# Designing a minibinder against a DUF1488 protein

The target is a DUF1488 domain-containing protein from Alphaproteobacteria.

Target sequence: MAVAGGDYVHFVVEYGGKIEKCRVTETALLNRERMSRKDAGYAQLIAIFVRHRAEIEHLALAKLQRQGHSDRGVVVTTEDLNH

Starting binder sequence: MDMDAIDKIIILLETFIDLNGKDPKKRQSVEMAADVKSKLQGGRYQAALSALASYAAELRKKDPDAADLLAILYELLKSALAS

Co-folded model of the target and the binder:
């Protein structure tokens, strides 16, 4: 479950007994499915996120594990999702 | 009652408010999200649930993306209260 906006899809994960703010770039989502930006509105970005939620959340948790808790949250990028 | 789920709903409402708070086209949607957040923070869970349903219906044509979000949050809150 997520909110799209500001060139990101925003979501939350649980880490260390706390809810952590995360986001994934629109570019990462579009590239993961080889979709052009012109074809991806709000609903399409959310749908892409949902289809890849487990992978994206796993990457976010891995970053939290390295960085620790952060008020700014974790960003999952094209490099993370499309390595 | 799943209090972690309720906390996640609050964070997503805050995210929506932060992303859209300065967009005059989204003023009503932001006010409705803020009202739901206030009810949840005050422990008024059934009022928040009723408001989510009512606001999602009211926004259906005016702001379909916000209506979709509020409908999803309705189902999540309903589930959180049932557990």
């Amino acid at each position: 479950m997520a909110v799209a906006g500001g060139d990101y899809v925003h979501f939350v994960v649980e880490y260390g007994g706390k809810i952590e703010k995360c986001r994934v770039t629109e570019t990462a989502l579009l590239n993961r499915e080889r979709m052009s930006r012109k074809d991806a509105g709000y609903a399409q970005l959310i749908a892409i996120f949902v289809r890849h939620r487990a992978e994206i959340e796993h990457l976010a948790l891995a970053k939290l594990q390295r960085q620790g808790h952060s008020d700014r949250g974790v960003v999952v990028t094209t490099e993370d999702l499309n390595h | 009652m799943d209090m972690d789920a309720i906390d996640k709903i609050i964070i997503l409402l805050e995210t929506f408010i932060d992303l859209n708070g300065k967009d005059p086209k989204k003023r009503q949607s932001v006010e409705m999200a803020a009202d739901v957040k206030s009810k949840l923070q005050g422990g008024r869970y059934q009022a928040a649930l009723s408001a989510l349903a009512s606001y999602a219906a009211e926004l259906r044509k005016k702001d379909p993306d916000a209506a979709d979000l509020l409908a999803i949050l309705y189902e999540l809150l309903k589930s959180a209260l049932a557990s």

Nothing here has been measured in the laboratory: all structures and effects on binding are computed predictions.

## Design 1

Q: In the binder's first helix, L12 rests against target M1 and V3, while F16 only grazes V3. Does L12F+F16Y do anything to binding?

A: Yes, it is predicted to weaken binding greatly, so the starting design remains the incumbent, the best so far. No reliable bound structure emerges. Phenylalanine may be too bulky for the leucine's place, but its effect cannot be separated from the tyrosine's.

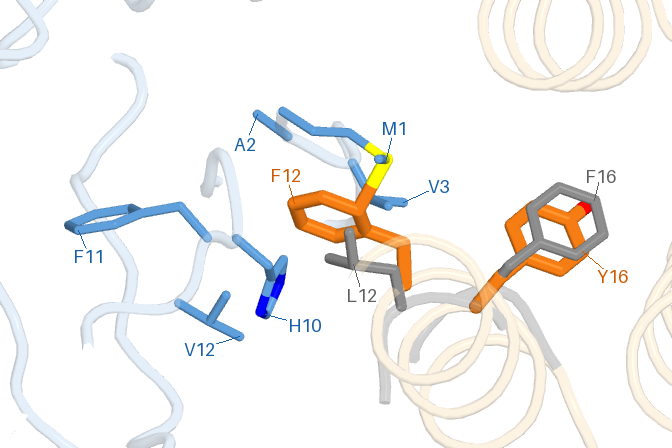
L12F+F16Y near target M1, A2, V3, H10, F11 and V12, with old side chains in gray, new ones in orange and target residues in blue. Only one of the repeated predictions is pictured each time, with dashes for its possible hydrogen bonds; the discussion ignores those that don't recur across predictions.

## Design 2

Q: Binder L19, in helix 1, lies against target G5 and H10, and binder L76, in helix 4, touches target M1. Should L19Q+L76V be considered a downgrade from the incumbent?

A: Yes, it is a predicted downgrade and is dropped. Its placement on the target is uncertain. A polar amide may be a poor substitute for leucine against G5 and H10, although this pair does not isolate that change.

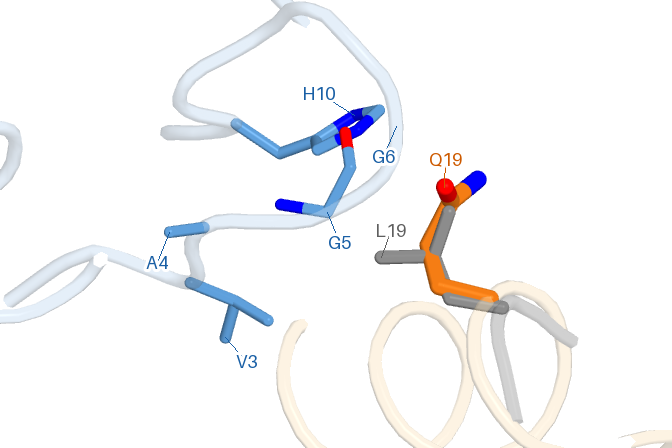
L19Q beside target V3, A4, G5, G6 and H10.

## Design 3

Q: Binder I11, in helix 1, sits against target V12, I19 and K21. What happens to affinity when I11Y is introduced?

A: Predicted affinity falls sharply, and the incumbent stays. There is no dependable complex to inspect, but a reasonable inference is that these target residues leave too little room for a tyrosine ring.

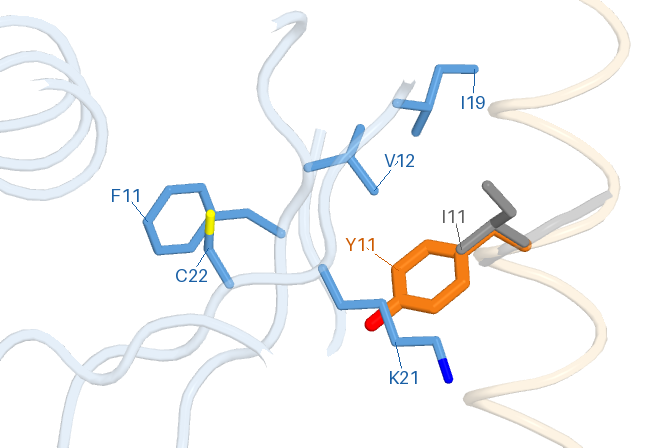
I11Y among target F11, V12, I19, K21 and C22.

## Design 4

Q: In helix 1, binder D4 lies near the like charge of target E14. Binder K8 forms a salt bridge with that glutamate and lies along it and target V12 and I19. Suppose D4N+K8F were introduced: what would happen to binding?

A: It is expected to weaken a great deal, and neither change is kept. The binder cannot be placed with confidence. Losing lysine's charge and flexibility may cost more than neutralizing D4 could return.

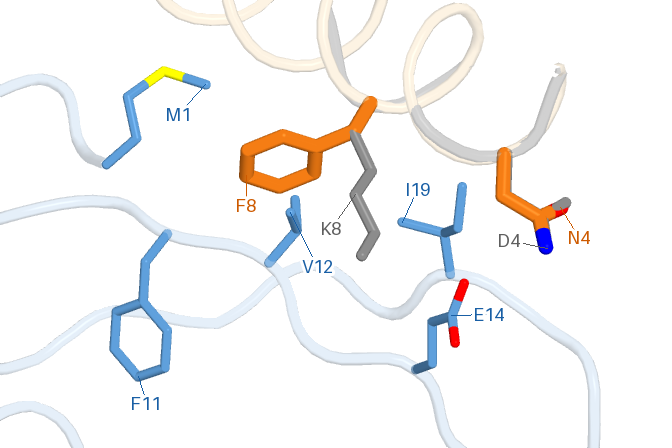
D4N+K8F laid onto the incumbent's pose, near target M1, V12, E14 and I19.

## Design 5

Q: Binder K8 meets target V12, E14 and I19, and one helical turn later binder L12 meets target M1 and V3. Is K8M+L12A worth synthesizing if the goal is tighter binding?

A: No, it is predicted to bind far worse than the incumbent, and no clear binding arrangement appears. Methionine is long but cannot form a salt bridge, and alanine gives up most of leucine's nonpolar surface. Either loss could be responsible.

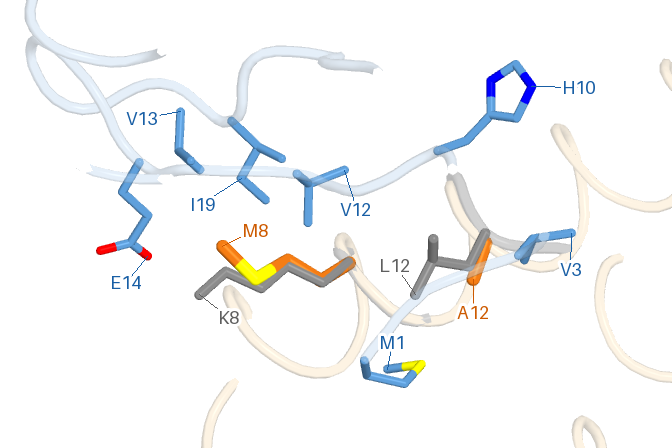
K8M+L12A superimposed on the incumbent's pose, near target M1, V3, V12, E14 and I19.

## Design 6

Q: Binder K8 and I11 both touch target V12 and I19, with K8 also reaching target E14 and I11 reaching target K21. Had the binder carried K8N+I11Y, would it hold the target more firmly?

A: No, far less firmly by prediction, and the incumbent stands. The modelled complex is unreliable. I11Y is already very damaging alone in design 3, so this result says little about asparagine at position 8.

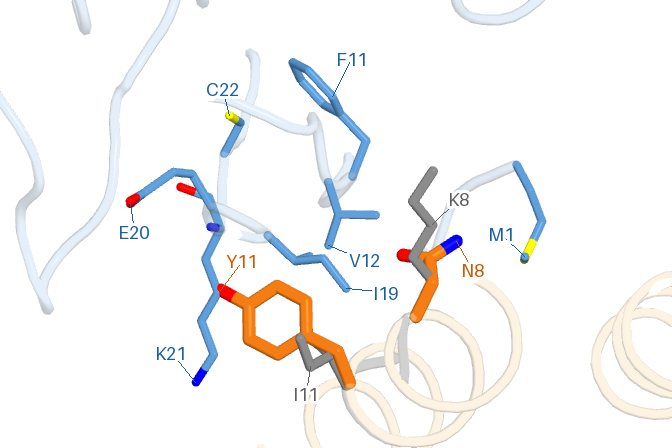
K8N+I11Y laid onto the incumbent's pose, near target M1, V12, I19 and K21.

## Design 7

Q: Binder D4 sits close to the negative charge of target E14, and binder D65, in helix 4, leans on target Y42. Does D4E+D65I affect binding at all?

A: Not really: the pair is computed to be neutral and is not adopted. Binder E4 now lies against target E14 and I19 but keeps the like charge, while I65 touches target A43 instead of Y42. The effects may be small, or they may cancel.

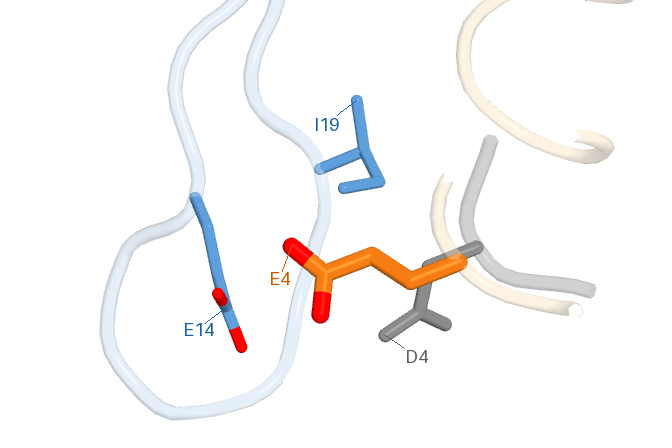
D4E beside target E14 and I19.

## Design 8

Q: D65E lengthens the helix 4 side chain that touches target Y42 while keeping its charge. Is this a step down from the incumbent?

A: No, the prediction is essentially a lateral move, so D65 stays. Binder E65 still meets Y42, and elsewhere binder L12 loses contact with target V3. Together with design 7, this suggests that position 65 is fairly tolerant.

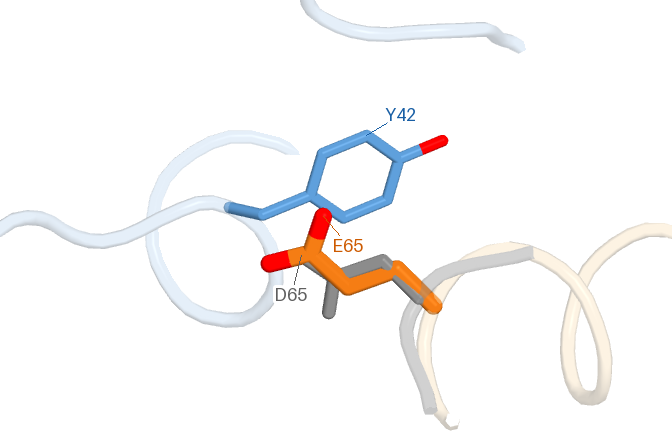
D65E beside target Y42.

## Design 9

Q: Binder I11 presses its branched side chain against target V12, I19 and K21. What happens to affinity with I11A?

A: Predicted affinity rises, and this design becomes the incumbent. A11 only brushes those residues, but binder E14 gains a salt bridge with target K21. A small side chain may let the helix settle and free the lysine to pair. Crowding would also explain the result with tyrosine here.

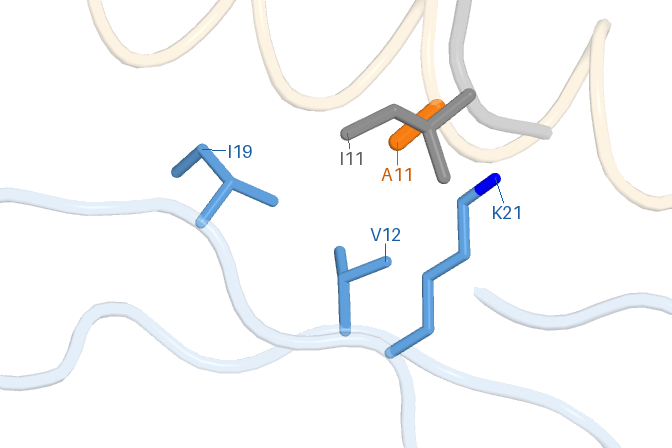
I11A facing target V12, I19 and K21.

## Design 10

Q: Binder T15, in helix 1, touches target H10. Suppose T15I were added to the incumbent, which now carries A11. How would binding respond?

A: It is expected to improve, and T15I is carried forward. I15 keeps the H10 contact and also reaches target V3 and K21. Isoleucine branches as threonine does but has an ethyl group in place of the hydroxyl, which probably suits the valine and the lysine's hydrocarbon stem.

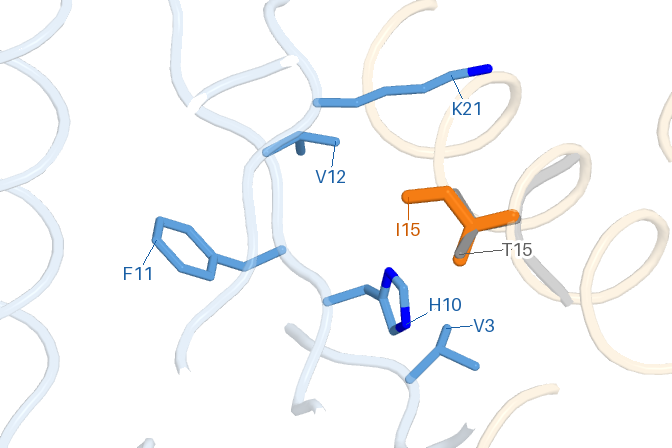
T15I among target V3, H10, F11, V12 and K21.

## Design 11

Q: Binder L19 covers G5 and H10 on the target's strands. For someone seeking tighter binding, is L19S worth making?

A: No, its modelled binding is far worse, and L19 stays. No trustworthy bound structure results. Glycine has no side chain, so target G5 may offer a bare patch that leucine can cover and a small, polar serine cannot.

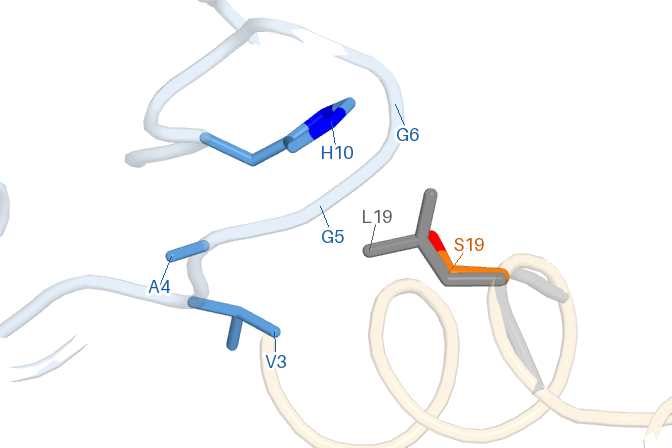
L19S superimposed on the incumbent's pose, near target V3, G5 and H10.

## Design 12

Q: L19V puts a shorter nonpolar residue in place of the binder leucine that meets target G5 and H10. Had this change been made, would the grip be firmer?

A: No, the predicted grip is weaker, and the incumbent is retained. V19 still touches G5 and H10, so the contacts alone do not explain the loss. The penalty is milder than with serine, suggesting that both nonpolar character and reach matter.

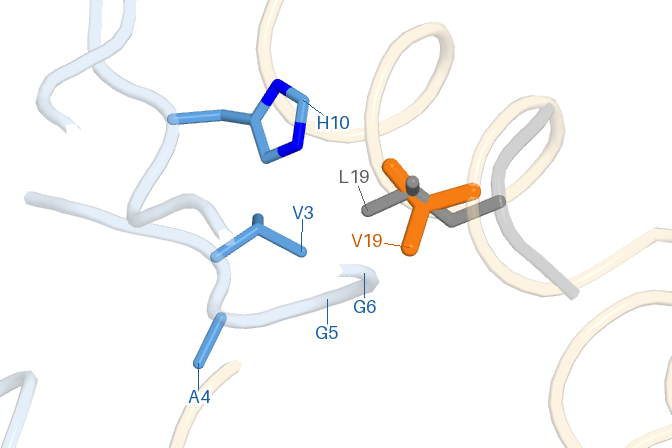
L19V beside target V3, A4, G5, G6 and H10.

## Design 13

Q: In the incumbent, binder L12 touches target M1 and V12, and binder I15 touches target V3, H10 and K21. Does L12F+I15V make any difference to binding?

A: Yes, computed binding is much weaker, and the pair is discarded. F12 spreads over target M1, A2, V3, F11 and V12. V15 loses target K21, which binder E14 now rests against. Binder F16 and L69 lose target V3, and binder D65 loses target Y42. The ring may gain its own contacts by wedging other parts of the interface apart, though I15V could share the blame.

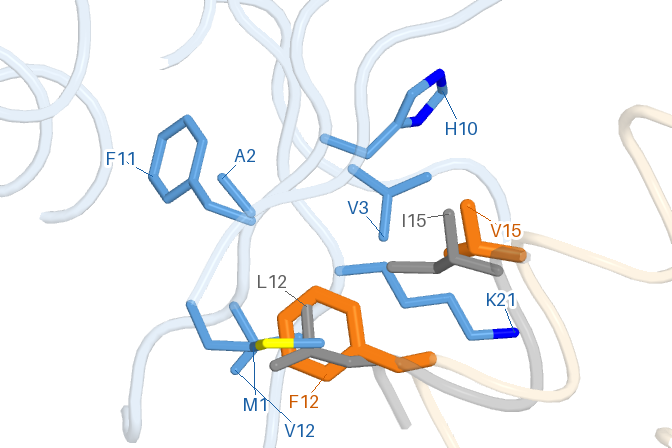
L12F+I15V among target M1, A2, V3, H10, F11, V12 and K21.

## Design 14

Q: Binder D4 now only skims target I19, and binder I72, in helix 4, rests on target M1. Should D4V+I72T count as a downgrade?

A: No, it is a predicted upgrade and becomes the incumbent. V4 lies against target E14, and T72 keeps the contact with M1. Removing a negative charge near that glutamate is a plausible benefit, but neither change is tested alone.

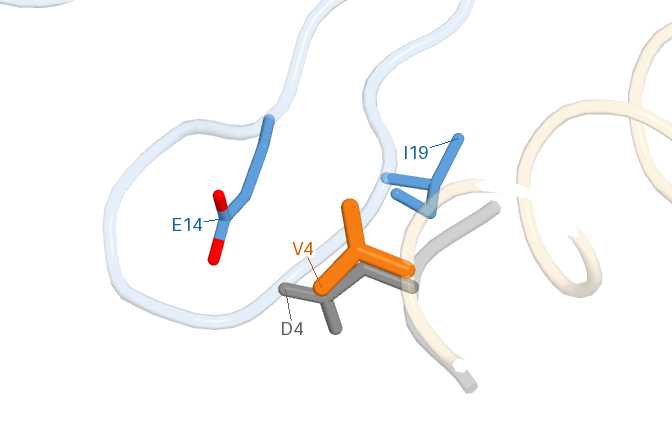
D4V beside target E14 and I19.

## Design 15

Q: Binder G21 lies in a loop and makes no lasting contact with the target. What does G21E do to affinity?

A: Predicted affinity holds steady, and G21 is retained. E21 finds no consistent partner either, which probably explains the result. Elsewhere, binder L12 loses its contact with target V3 at no evident cost.

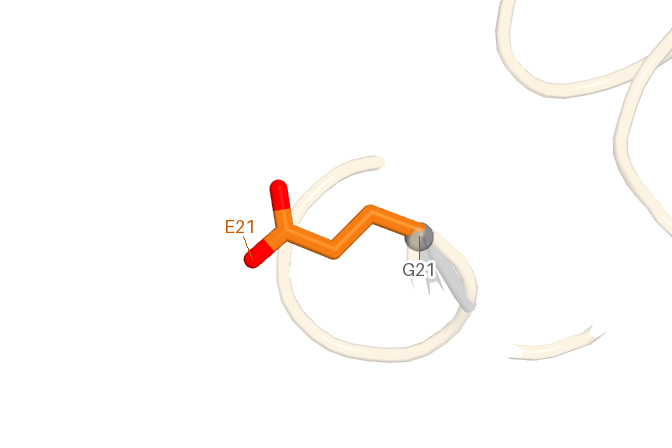
G21E, with no target residue near enough to be drawn.

## Design 16

Q: Binder L12, in helix 1, now touches target M1, A2, V3 and V12, while binder L76, in helix 4, touches M1. Suppose L12V+L76V were introduced: what would become of binding?

A: It is predicted to improve, and both changes are kept. Binder V12 meets target M1 and V12, V76 still meets M1, and binder L19 gains a contact with target V3. Shorter side chains may let the helices seat better around the start of the target chain, though the credit belongs to the pair.

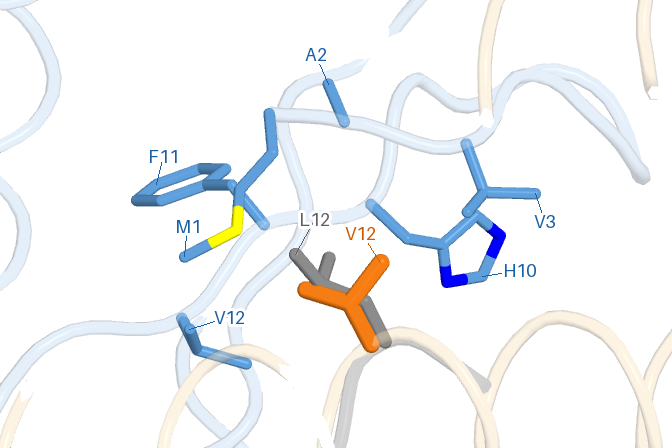
L12V among target M1, A2, V3, H10, F11 and V12.

## The best design and what the target wants

Design 16 is the best overall. It carries D4V+I11A+L12V+T15I+I72T+L76V, has a confidently modelled interface, and is predicted to bind far better than the start.

Final binder sequence: MDMVAIDKIIAVLEIFIDLNGKDPKKRQSVEMAADVKSKLQGGRYQAALSALASYAAELRKKDPDAADLLATLYEVLKSALAS

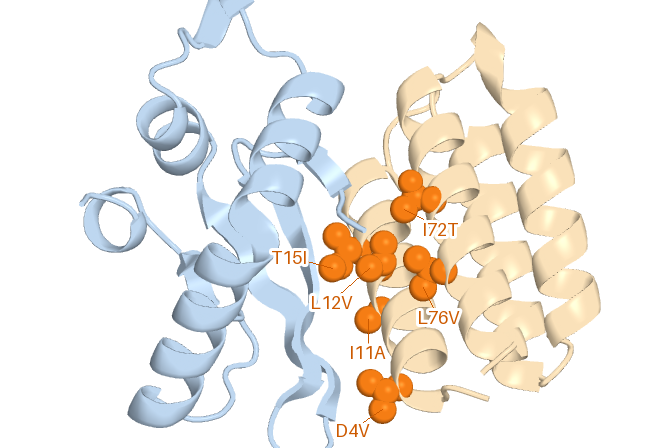
The whole final complex, with the target in pale blue, the binder in pale orange and side chains that differ from the start as orange spheres.

The predictions favor a largely nonpolar face on helix 1, sized to fit the target's strands. Binder position 11 does best with a small alanine, position 15 with an isoleucine spanning target V3, H10 and K21, and position 19 with a full-length leucine against V3 and H10. Binder E14 supplies a salt bridge to target K21, and binder D7 touches target I19. Binder K8 ends up against target M1, V12 and I19 without its original salt bridge. It seems prudent to keep, although it is only ever replaced alongside another change.

Target M1 is surrounded by binder V12, T72, L73 and V76, while binder F16 and L69 rest on target V3. The predictions favor modest side chains around M1, on the evidence of paired changes: valines at 12 and 76, and threonine at 72 together with an uncharged valine at 4 beside target E14. The changes tried at binder positions 21 and 65 offer no predicted gain.

The things to avoid in the binder are tyrosine at 11, shorter or polar residues at 19, and probably phenylalanine at 12. Against this target, the predictions favor a side chain that fits its space over one that merely touches more residues.